Mutating an antibody Fv against an EfeO-type cupredoxin-like domain

The target is an EfeO-type cupredoxin-like domain-containing protein from Chloroflexota.

Target sequence (residues written without a prefix): MRKNLAWLAVASLLSVACFNAEARTVPAPEEIDVSQASASAIHISAKGYQFDLPASSAKAGTIDFVVHNDSLNEHEFVIVPYEGDRYGMPIGEIEPFGGGETKALRVQLQPGSYRFVCLVISVVNGTPKSDMSRGMNAAFEVTR

Starting Fv (heavy chain H: and light chain L:, each numbered sequentially): VH: QVQLVQSGAEVKKPGSSVKVSCKASGYTISDQAFHWVRQAPGQGLEWMGWIIPVFDSAQYNEKFKGRVTITADKSTSTAYMELSSLRSEDTAVYYCARRYRGLAYWGQGTTVTVSS VL: DIQMTQSPSSLSASVGDRVTITCKASQNIRRRLAWYQQKPGKAPKSLISSRNYLQSGVPSRFSGSGSGTDFTLTISSLQPEDFATYFCQQRGLFYVTFGQGTKVEIK

The two are predicted to dock like this:
């Protein structure tokens, strides 16, 4: 069961170090063409100020996220570790993209708790707020 | 409208430290990155790092190897950049900037002069 | 580590000219490129993000194009207020790098 110990060590390095140590051994997160997404890709809809997820969990490893913007507004997709009511360093991003567009992100995820957030700012009734503060913050669990 | 107001100009001796503040006025926004960018006289822009206050996570340019610390106070919408072990080549204008489709909001800049 | 190289480092132009500035990334950055304008004694101003998204309040004479490693800022008809230094910027997921700048001067 050496792989279990190796996964635990990799998870520890990701939680403690900045990305310097892990960047050499784990592929960096990458926006990919939608046509390159795996058959097991997780398809997410950004609608209103929410991410609609087909499921709230997935197995650890390389995961393709296909995010469709079903709104008139620009949105982004940011993956952030979330443990013990605390956020960590963002580990993946699709930069802001327009309504009706679809983008894909390939990322290596270790077991743990995550949030998907959009940090785009919009003005509603004269008040600027992020989409995250409007509720664009979805929980996602990664299991063994 | 969001404005970024930085602390005043500083004159420092080599080997000392400087701490520059950047306050977001108007609305409180804790989930947006504060970036720090400096510009030496006659030179281009140099990114120093960023912090997202709600994530309490900072990322740094490796060039500054442990000399820079970026922090934030969520309750006051203020970010701080502290640069230690100052050298004459650290003489620059230090800008804070906040993300909104790129770095759309910039502070007025803080001139830091390092001289004997 | 992604390096950004701008061309030219400076240019002279007249009002009404079409001006083109290029920016080359050392690695494929897809569309993660922004352009900034800076006038002497002022903070930079964001012009373009995501290679071709024009920021609010920026005149339509400014445009961006390109992808991968080669990007272009175009000013279709130079105006007096456009004499400035222009910077490209790449943003990876966690790092920011600026090009060295292009100074656009009056001829």
């Amino acid at each position: 069961m050496r792989k279990n110990l190796a996964w635990l060590a990799v998870a520890s390095l990701l939680s403690v170090a900045c990305f310097n140590a892990e960047a050499r051994t784990v592929p960096a997160p990458e926006e990919i063409d939608v046509s390159q997404a795996s058959a097991s890709a997780i398809h997410i809809s950004a609608k209103g100020y929410q991410f609609d997820l087909p499921a709230s969990s997935a197995k650890a490893g390389t995961i393709d996220f296909v995010v469709h913007n079903d709104s008139l507004n620009e949105h982004e997709f940011v993956i952030v570790p979330y443990e013990g009511d605390r956020y960590g360093m963002p580990i993946g991003e699709i930069e802001p993209f327009g309504g009706g567009e679809t983008k894909a992100l390939r990322v290596q995820l270790q077991p743990g708790s995550y949030r998907f957030v959009c940090l785009v700012i919009s003005v509603v009734n004269g008040t600027p707020k992020s989409d995250m503060s409007r509720g664009m913050n979805a929980a996602f669990e990664v299991t063994r | 409208q969001v404005q970024l107001v930085q602390s005043g100009a500083e004159v420092k001796k080599p080997g000392s430290s400087v701490k520059v503040s950047c306050k977001a006025s108007g609305y409180t926004i804790s989930d947006q990155a504060f970036h720090w960018v400096r510009q030496a006289p006659g030179q281009g822009l140099e990114w120093m790092g960023w912090i997202i206050p709600v994530f309490d996570s900072a990322q740094y340019n490796e060039k500054f190897k442990g000399r820079v610390t970026i922090t934030a106070d969520k309750s006051t919408s203020t970010a701080y950049m502290e640069l230690s072990s100052l050298r004459s080549e650290d003489t620059a204008v230090y800008y804070c900037a906040r993300r909104y489709r790129g770095l759309a909001y910039w502070g007025q800049g803080t001139t830091v002069t390092v001289s004997s | 580590d992604i390096q950004m190289t701008q061309s030219p480092s400076s240019l002279s132009a007249s009002v009404g000219d079409r001006v083109t500035i290029t920016c080359k990334a050392s690695q494929n950055i897809r569309r993660r490129l922004a352009w900034y304008q800076q006038k002497p004694g002022k903070a930079p101003k964001s012009l373009i993000s995501s290679r071709n998204y024009l920021q609010s309040g920026v005149p339509s004479r400014f445009s961006g194009s390109g992808s991968g490693t080669d990007f272009t800022l175009t000013i279709s008809s130079l105006q007096p207020e456009d004499f400035a230094t222009y910077f490209c910027q790449q943003r990876g997921l966690f790092y920011v790098t600026f090009g060295q700048g292009t100074k656009v001067e009056i001829k």

All structures and outcomes here are computed predictions, and none rests on a binding measurement.

Trial 1. H:D31→K / H:V54→Y / H:A58→W ranked lower than the starting design, which remained the baseline. In CDR-H1, H:D31 had touched L119 and hydrogen-bonded to S130, whereas the lysine only lay against M132. In CDR-H2, H:Y54 reached Y87 and M132, but H:W58 found no lasting partner. Losing the aspartate's hydrogen bond may have outweighed the added packing, although the pose also moved.

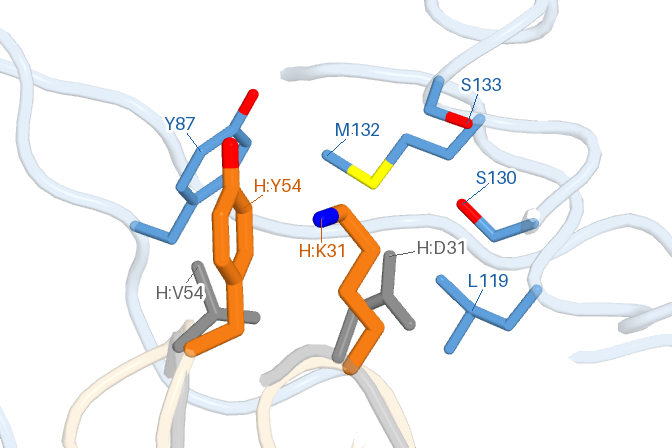
H:D31→K and H:V54→Y near Y87, L119, S130 and M132, with old side chains gray, new ones orange and target residues blue. These views use one predicted model apiece and draw its polar contacts as dashes; the text counts only contacts that most of the models share.

Trial 2. H:S57→L / L:I29→V / L:R30→Q ranked higher and became the baseline. H:L57 exchanged the serine's hydrogen bond to the M89 backbone for packing against G88 and M89. In CDR-L1, L:Q30 rested on E30, giving up the arginine's contacts with E31 and I32 and its salt bridge to D33. Neither side chain at L:29 engaged the target. The leucine plausibly suited the methionine surface, but with the pose shifting, no single mutation could be credited.

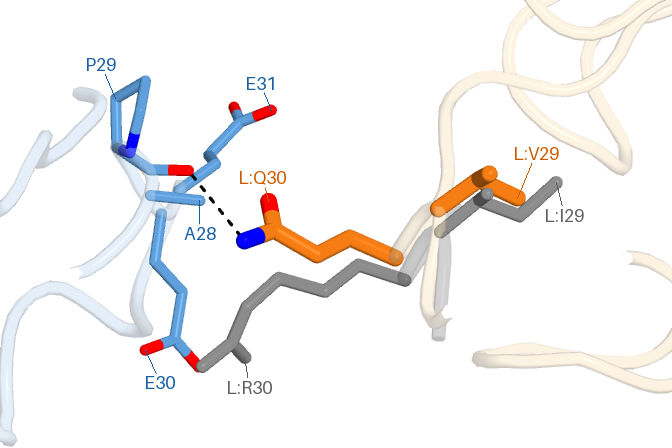
L:R30→Q and L:I29→V beside P29, E30 and E31, with the old binder superposed on the new pose.

Trial 3. H:D31→E / H:L57→R was predicted to be neutral and was not kept. The glutamate preserved the hydrogen bond to S130. The arginine still lay along G88 and M89 and added a hydrogen bond to the Y87 backbone. Its long aliphatic stem probably stood in for leucine.

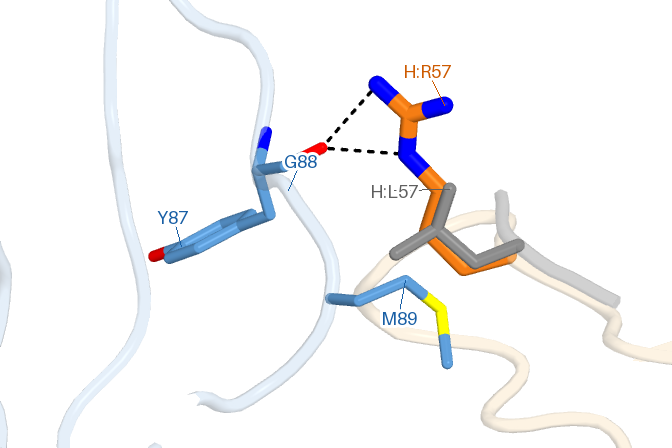
H:L57→R beside Y87, G88 and M89, with the old binder superposed on the new pose.

Trial 4. With H:T28→P, the ranking was essentially unchanged, and the baseline stayed. Proline gave this CDR-H1 position a contact with P128 that threonine had lacked, while L:L93 lost its packing against E93. The small peripheral contact apparently brought no net benefit.

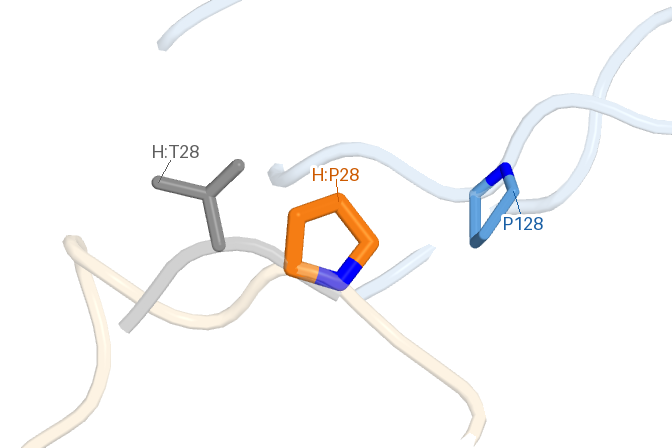
H:T28→P next to P128.

Trial 5. L:S50→D was predicted to be deleterious and was dropped. The CDR-L2 serine had hydrogen-bonded to E95, and aspartate put a negative charge beside that same carboxylate. Replacing a donor with a repelling group was the likely cost, despite a new salt bridge between L:R31 and E31.

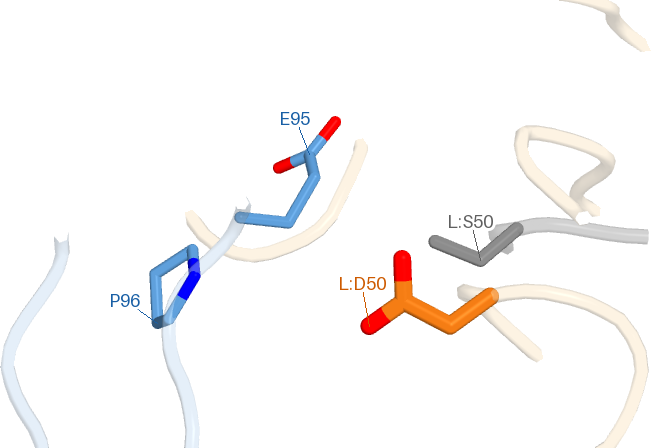
L:S50→D near E95 and P96.

Trial 6. H:G26→Y / H:Y27→R / H:R101→Q ranked worse than the baseline and was discarded. H:Y26 gained a contact with P128, but H:R27 lost the tyrosine's hold on I121 and P128. In CDR-H3, H:Q101 still touched P96, without the arginine's salt bridge to E74 or its hydrogen bond to the P96 backbone. Either loss could have been responsible.

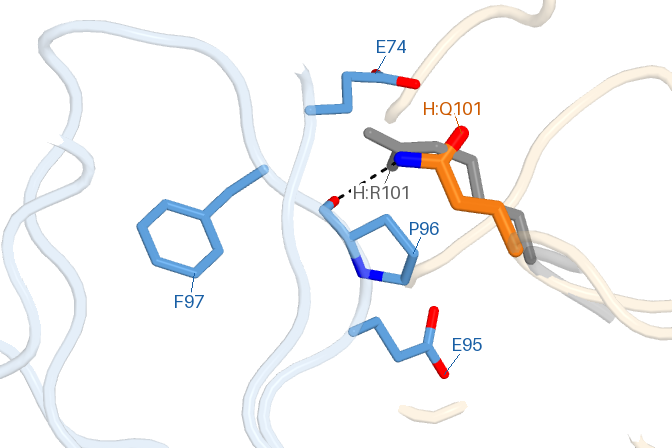
H:R101→Q among E74, E95, P96 and F97.

Trial 7. H:A58→I / L:R91→Y was predicted to be beneficial, and both mutations were carried forward. In CDR-L3, L:R91 had formed salt bridges with E93 and E95, whereas the tyrosine lay against E95 and hydrogen-bonded to it. In the shifted pose, L:R32 gained a salt bridge to E31 and packing against E95. A neutral donor may have suited a region already rich in binder arginines, though H:I58, which stayed clear of the target, could have helped indirectly.

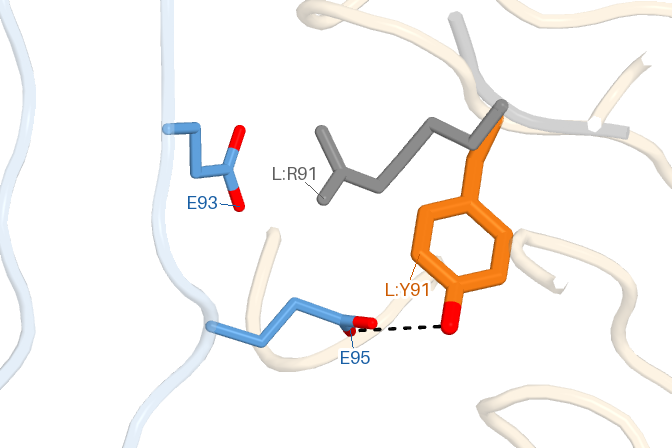
L:R91→Y facing E93 and E95.

Trial 8. H:Y27→Q / H:F55→V / H:Y100→N / L:L93→Y ranked far lower and was not kept. H:Q27 retained P128 but lost I121. H:F55 had filled a hydrophobic patch of V80, Y87, L119 and M132, of which valine reached only Y87 and M132. H:N100 lost the tyrosine's hydrogen bond to E74 and its contact with P96. L:Y93 merely grazed A28 and P29, where leucine had nestled against P29, I91 and G92. So much lost packing probably explained the drop, though the shares could not be separated.

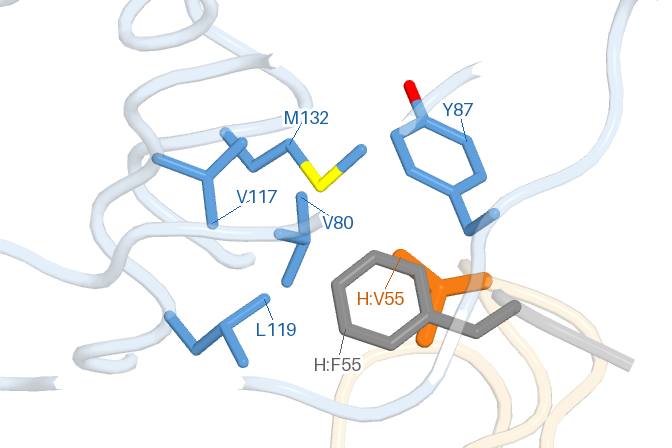
H:F55→V against V80, Y87, V117, L119 and M132.

Trial 9. The CDR-H3 pair H:R98→E / H:Y100→V ranked worse, leaving the baseline in place. H:R98 had only brushed I121, and the glutamate made no stable contact. Valine, like asparagine before it, reached neither E74 nor P96. That suggested a need for tyrosine's length and hydroxyl, but the charge reversal at H:98 might also have disturbed the loop.

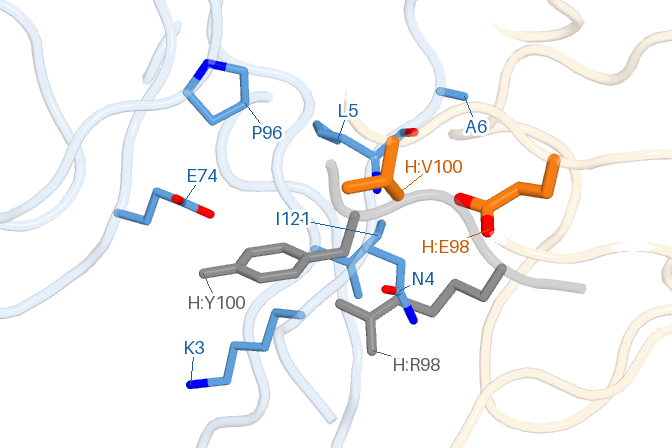
H:Y100→V and H:R98→E near E74, P96 and I121.

Trial 10. H:G26→V / H:F55→Y / L:R32→E / L:S50→G was predicted to be strongly deleterious and was discarded. H:V26 touched P128, and H:Y55 stayed in the hydrophobic patch, trading M132 for P90 and V117. L:R32 had formed salt bridges with E31 and E93, whereas the glutamate placed like charge beside E93 and E95. L:G50 also forfeited the hydrogen bond to E95. The light-chain pair seemed the likelier cause, since it swapped attraction for repulsion at the acidic surface.

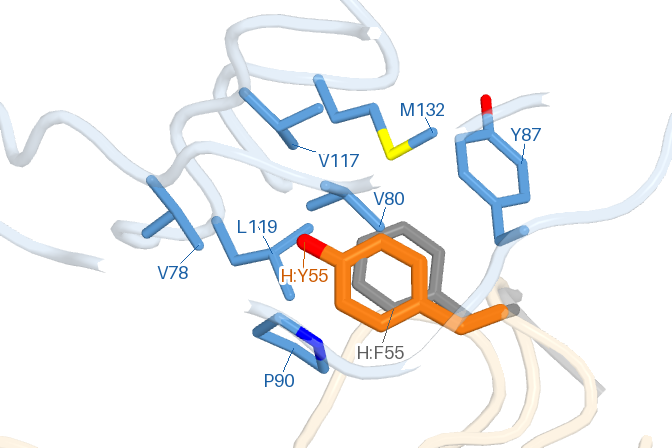
H:F55→Y amid V80, Y87, P90, V117, L119 and M132.

Trial 11. L:Q55→T ranked better and gave a new baseline. Neither residue at this CDR-L2 position held a contact with the target. The pose shifted, with H:F55 leaving V80 and L119 and H:D31 no longer packed against S130, so the contacts did not explain the gain.

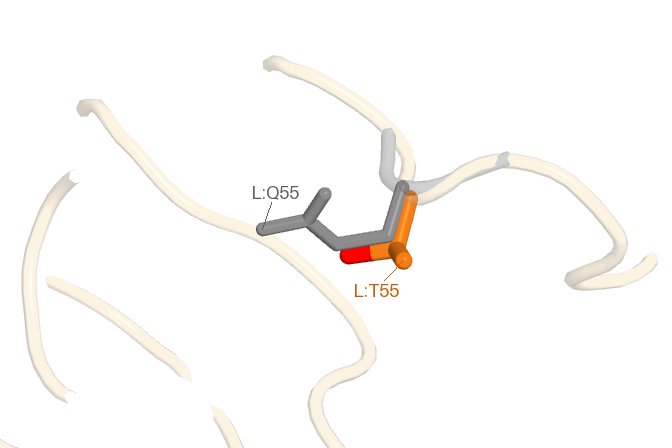
L:Q55→T, with the old binder superposed on the new pose and no target residue close enough to be drawn.

Trial 12. L:R31→K / L:Y91→H / L:Y95→P ranked much worse and was dropped. L:K31 kept the salt bridge to E31 and no longer sat near the like-charged K103. L:H91 still hydrogen-bonded to E95 but lost the tyrosine's packing, and L:P95 gave up a contact with M89. Proline may also have reshaped CDR-L3, since L:L93 lost I91 as the pose moved.

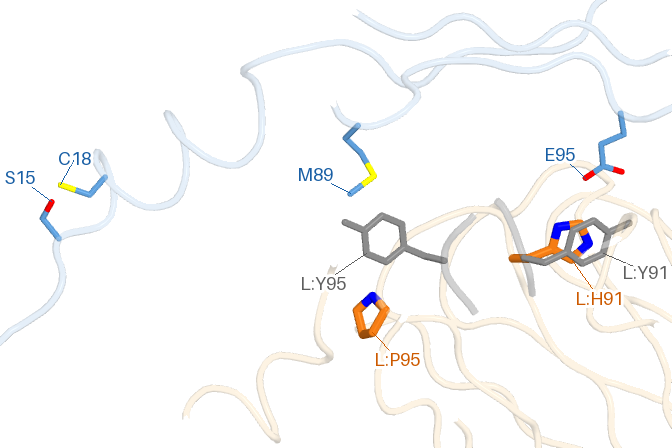
L:Y91→H and L:Y95→P, with E95 and M89 among the target residues shown.

Trial 13. L:Y91→F ranked lower, so the tyrosine stayed. Without the hydroxyl, the hydrogen bond to E95 disappeared and the ring only skimmed E93 and E95. This single mutation pointed to the hydroxyl as useful, while the histidine variant hinted that a donor alone might not suffice.

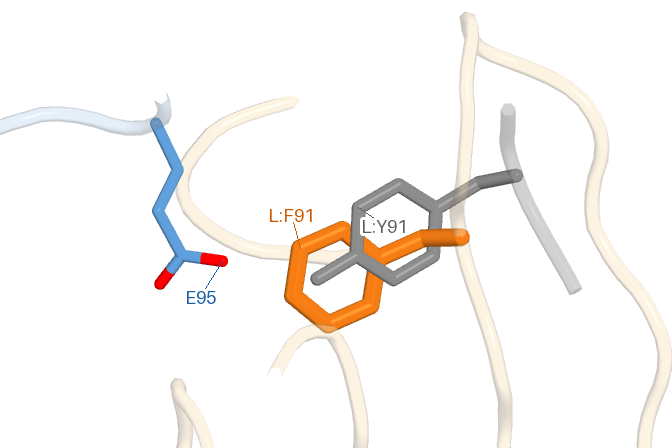
L:Y91→F beside E95.

Trial 14. H:T28→P, on the current baseline, was predicted to be neutral and was not adopted. This time the proline touched K129. H:F55 regained V80 and L119, as it had in the two preceding trials, suggesting that those contacts followed the pose and were a poor guide to rank.

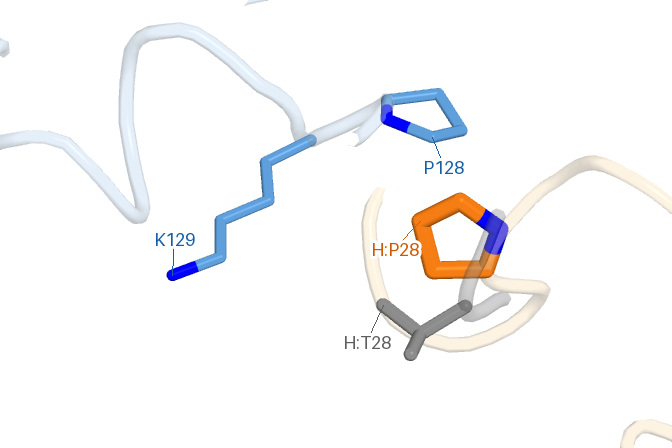
H:T28→P near P128 and K129.

Trial 15. L:Y53→K was predicted to be deleterious, and the baseline stood. Neither side chain at this CDR-L2 position engaged the target. As the pose shifted, however, L:R32 lost its salt bridge and packing with E93, and the L:L93 backbone lost its hydrogen bond to that residue. Any harm was therefore probably indirect.

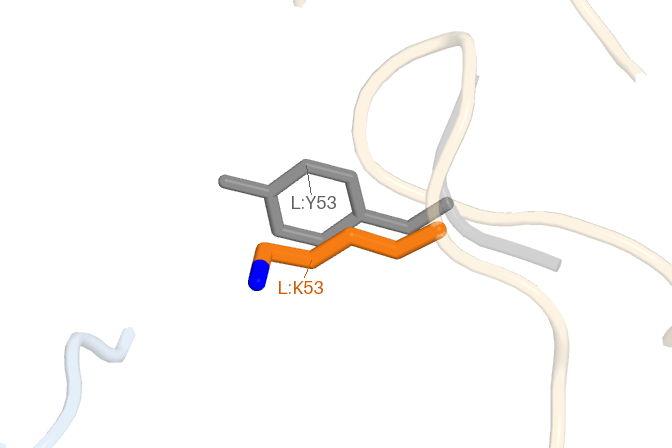
L:Y53→K, with no target residue close enough to be drawn.

Trial 16. H:T28→P / L:R51→A ranked about level with the baseline and was not retained. The proline met both P128 and K129, while L:51 remained away from the target. H:D31 gained hydrogen bonds to the S130 backbone and S133, but H:Y27 lost P128 and H:Q32 its packing against I121. These exchanges within CDR-H1 may have cancelled out.

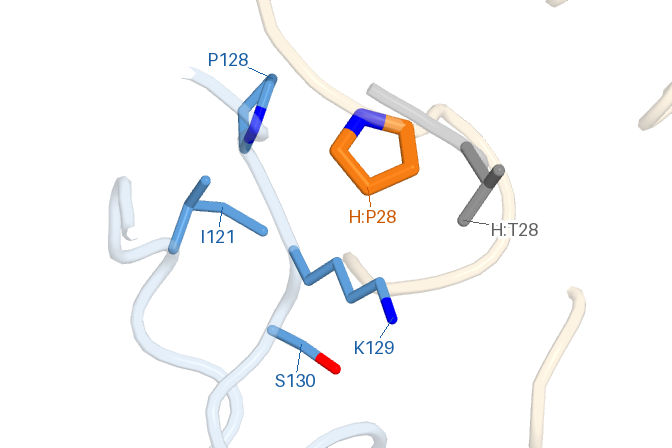
H:T28→P near I121, P128, K129 and S130.

Trial 17. H:Y27→F / H:I29→F / H:I52→L / L:Y53→K ranked higher and became the baseline. H:F27 kept I121 but released P128, H:L52 lightly touched L119, and H:F29 and L:K53 made no lasting contact. In the shifted pose, H:D31 settled against S130 and M132, and H:F55 reached V117. Since L:Y53→K alone had ranked lower, the heavy-chain mutations probably supplied the gain, perhaps by reseating CDR-H1 and CDR-H2, though none was tested singly.

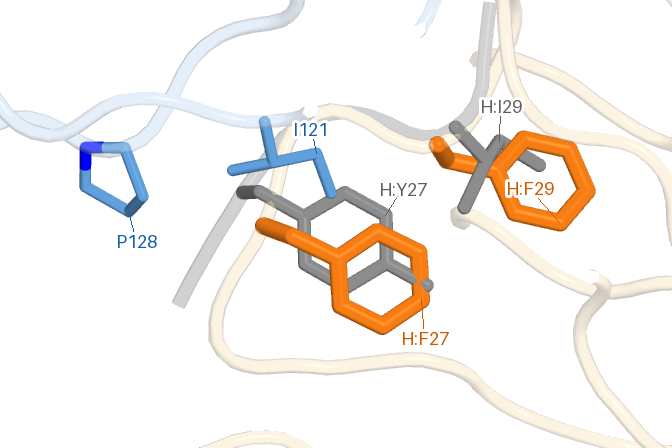
H:Y27→F and H:I29→F near I121 and P128.

That design was the best overall. It combined the mutations of trials 2, 7, 11 and 17, ranked far higher than the start and had a confidently predicted interface.

Final Fv: VH: QVQLVQSGAEVKKPGSSVKVSCKASGFTFSDQAFHWVRQAPGQGLEWMGWILPVFDLIQYNEKFKGRVTITADKSTSTAYMELSSLRSEDTAVYYCARRYRGLAYWGQGTTVTVSS VL: DIQMTQSPSSLSASVGDRVTITCKASQNVQRRLAWYQQKPGKAPKSLISSRNKLTSGVPSRFSGSGSGTDFTLTISSLQPEDFATYFCQQYGLFYVTFGQGTKVEIK

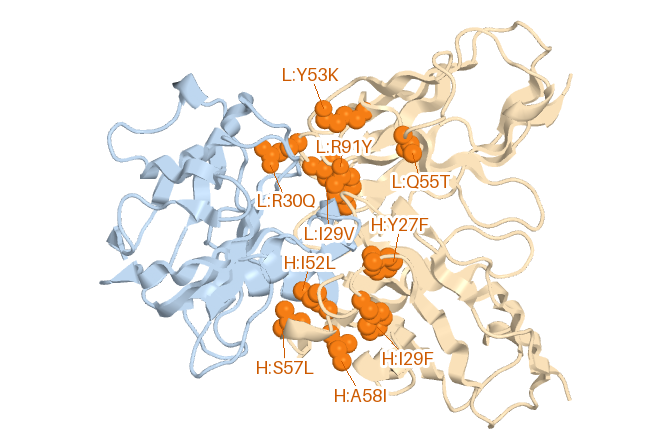
The whole final complex, with the target pale blue, the binder pale orange and side chains that differ from the start as orange spheres.

The predictions favored a binder that met the acidic surface of E31, E74, E76, E93 and E95 with positive charges and hydrogen-bond donors. Arginines at H:99, H:101, L:31 and L:32 supplied the salt bridges, while L:S50, L:Y91 and H:Y100 offered hydroxyls to E95 and E74. Single mutations supported L:S50 and L:Y91 most directly. The other assignments rested on combined mutations or modelled contacts alone.

On the nonpolar surface, the favored designs had phenylalanine at H:55 against V80, Y87, V117 and M132, an aromatic ring at H:27 against I121, and a long side chain at H:57 over G88 and M89. L:L93 and L:F94 covered the region around P90. A carboxylate at H:31 hydrogen-bonded to S130, and H:Q32 to the L119 backbone.

The predictions argued against acidic side chains near E93 and E95, removing the hydroxyls that face E95 and, less directly, shrinking the aromatics at H:55 and H:100. Extra contact with P128 and K129 from H:28 brought no predicted gain, whereas positions outside the interface, such as L:53 and L:55, could move the ranking in either direction.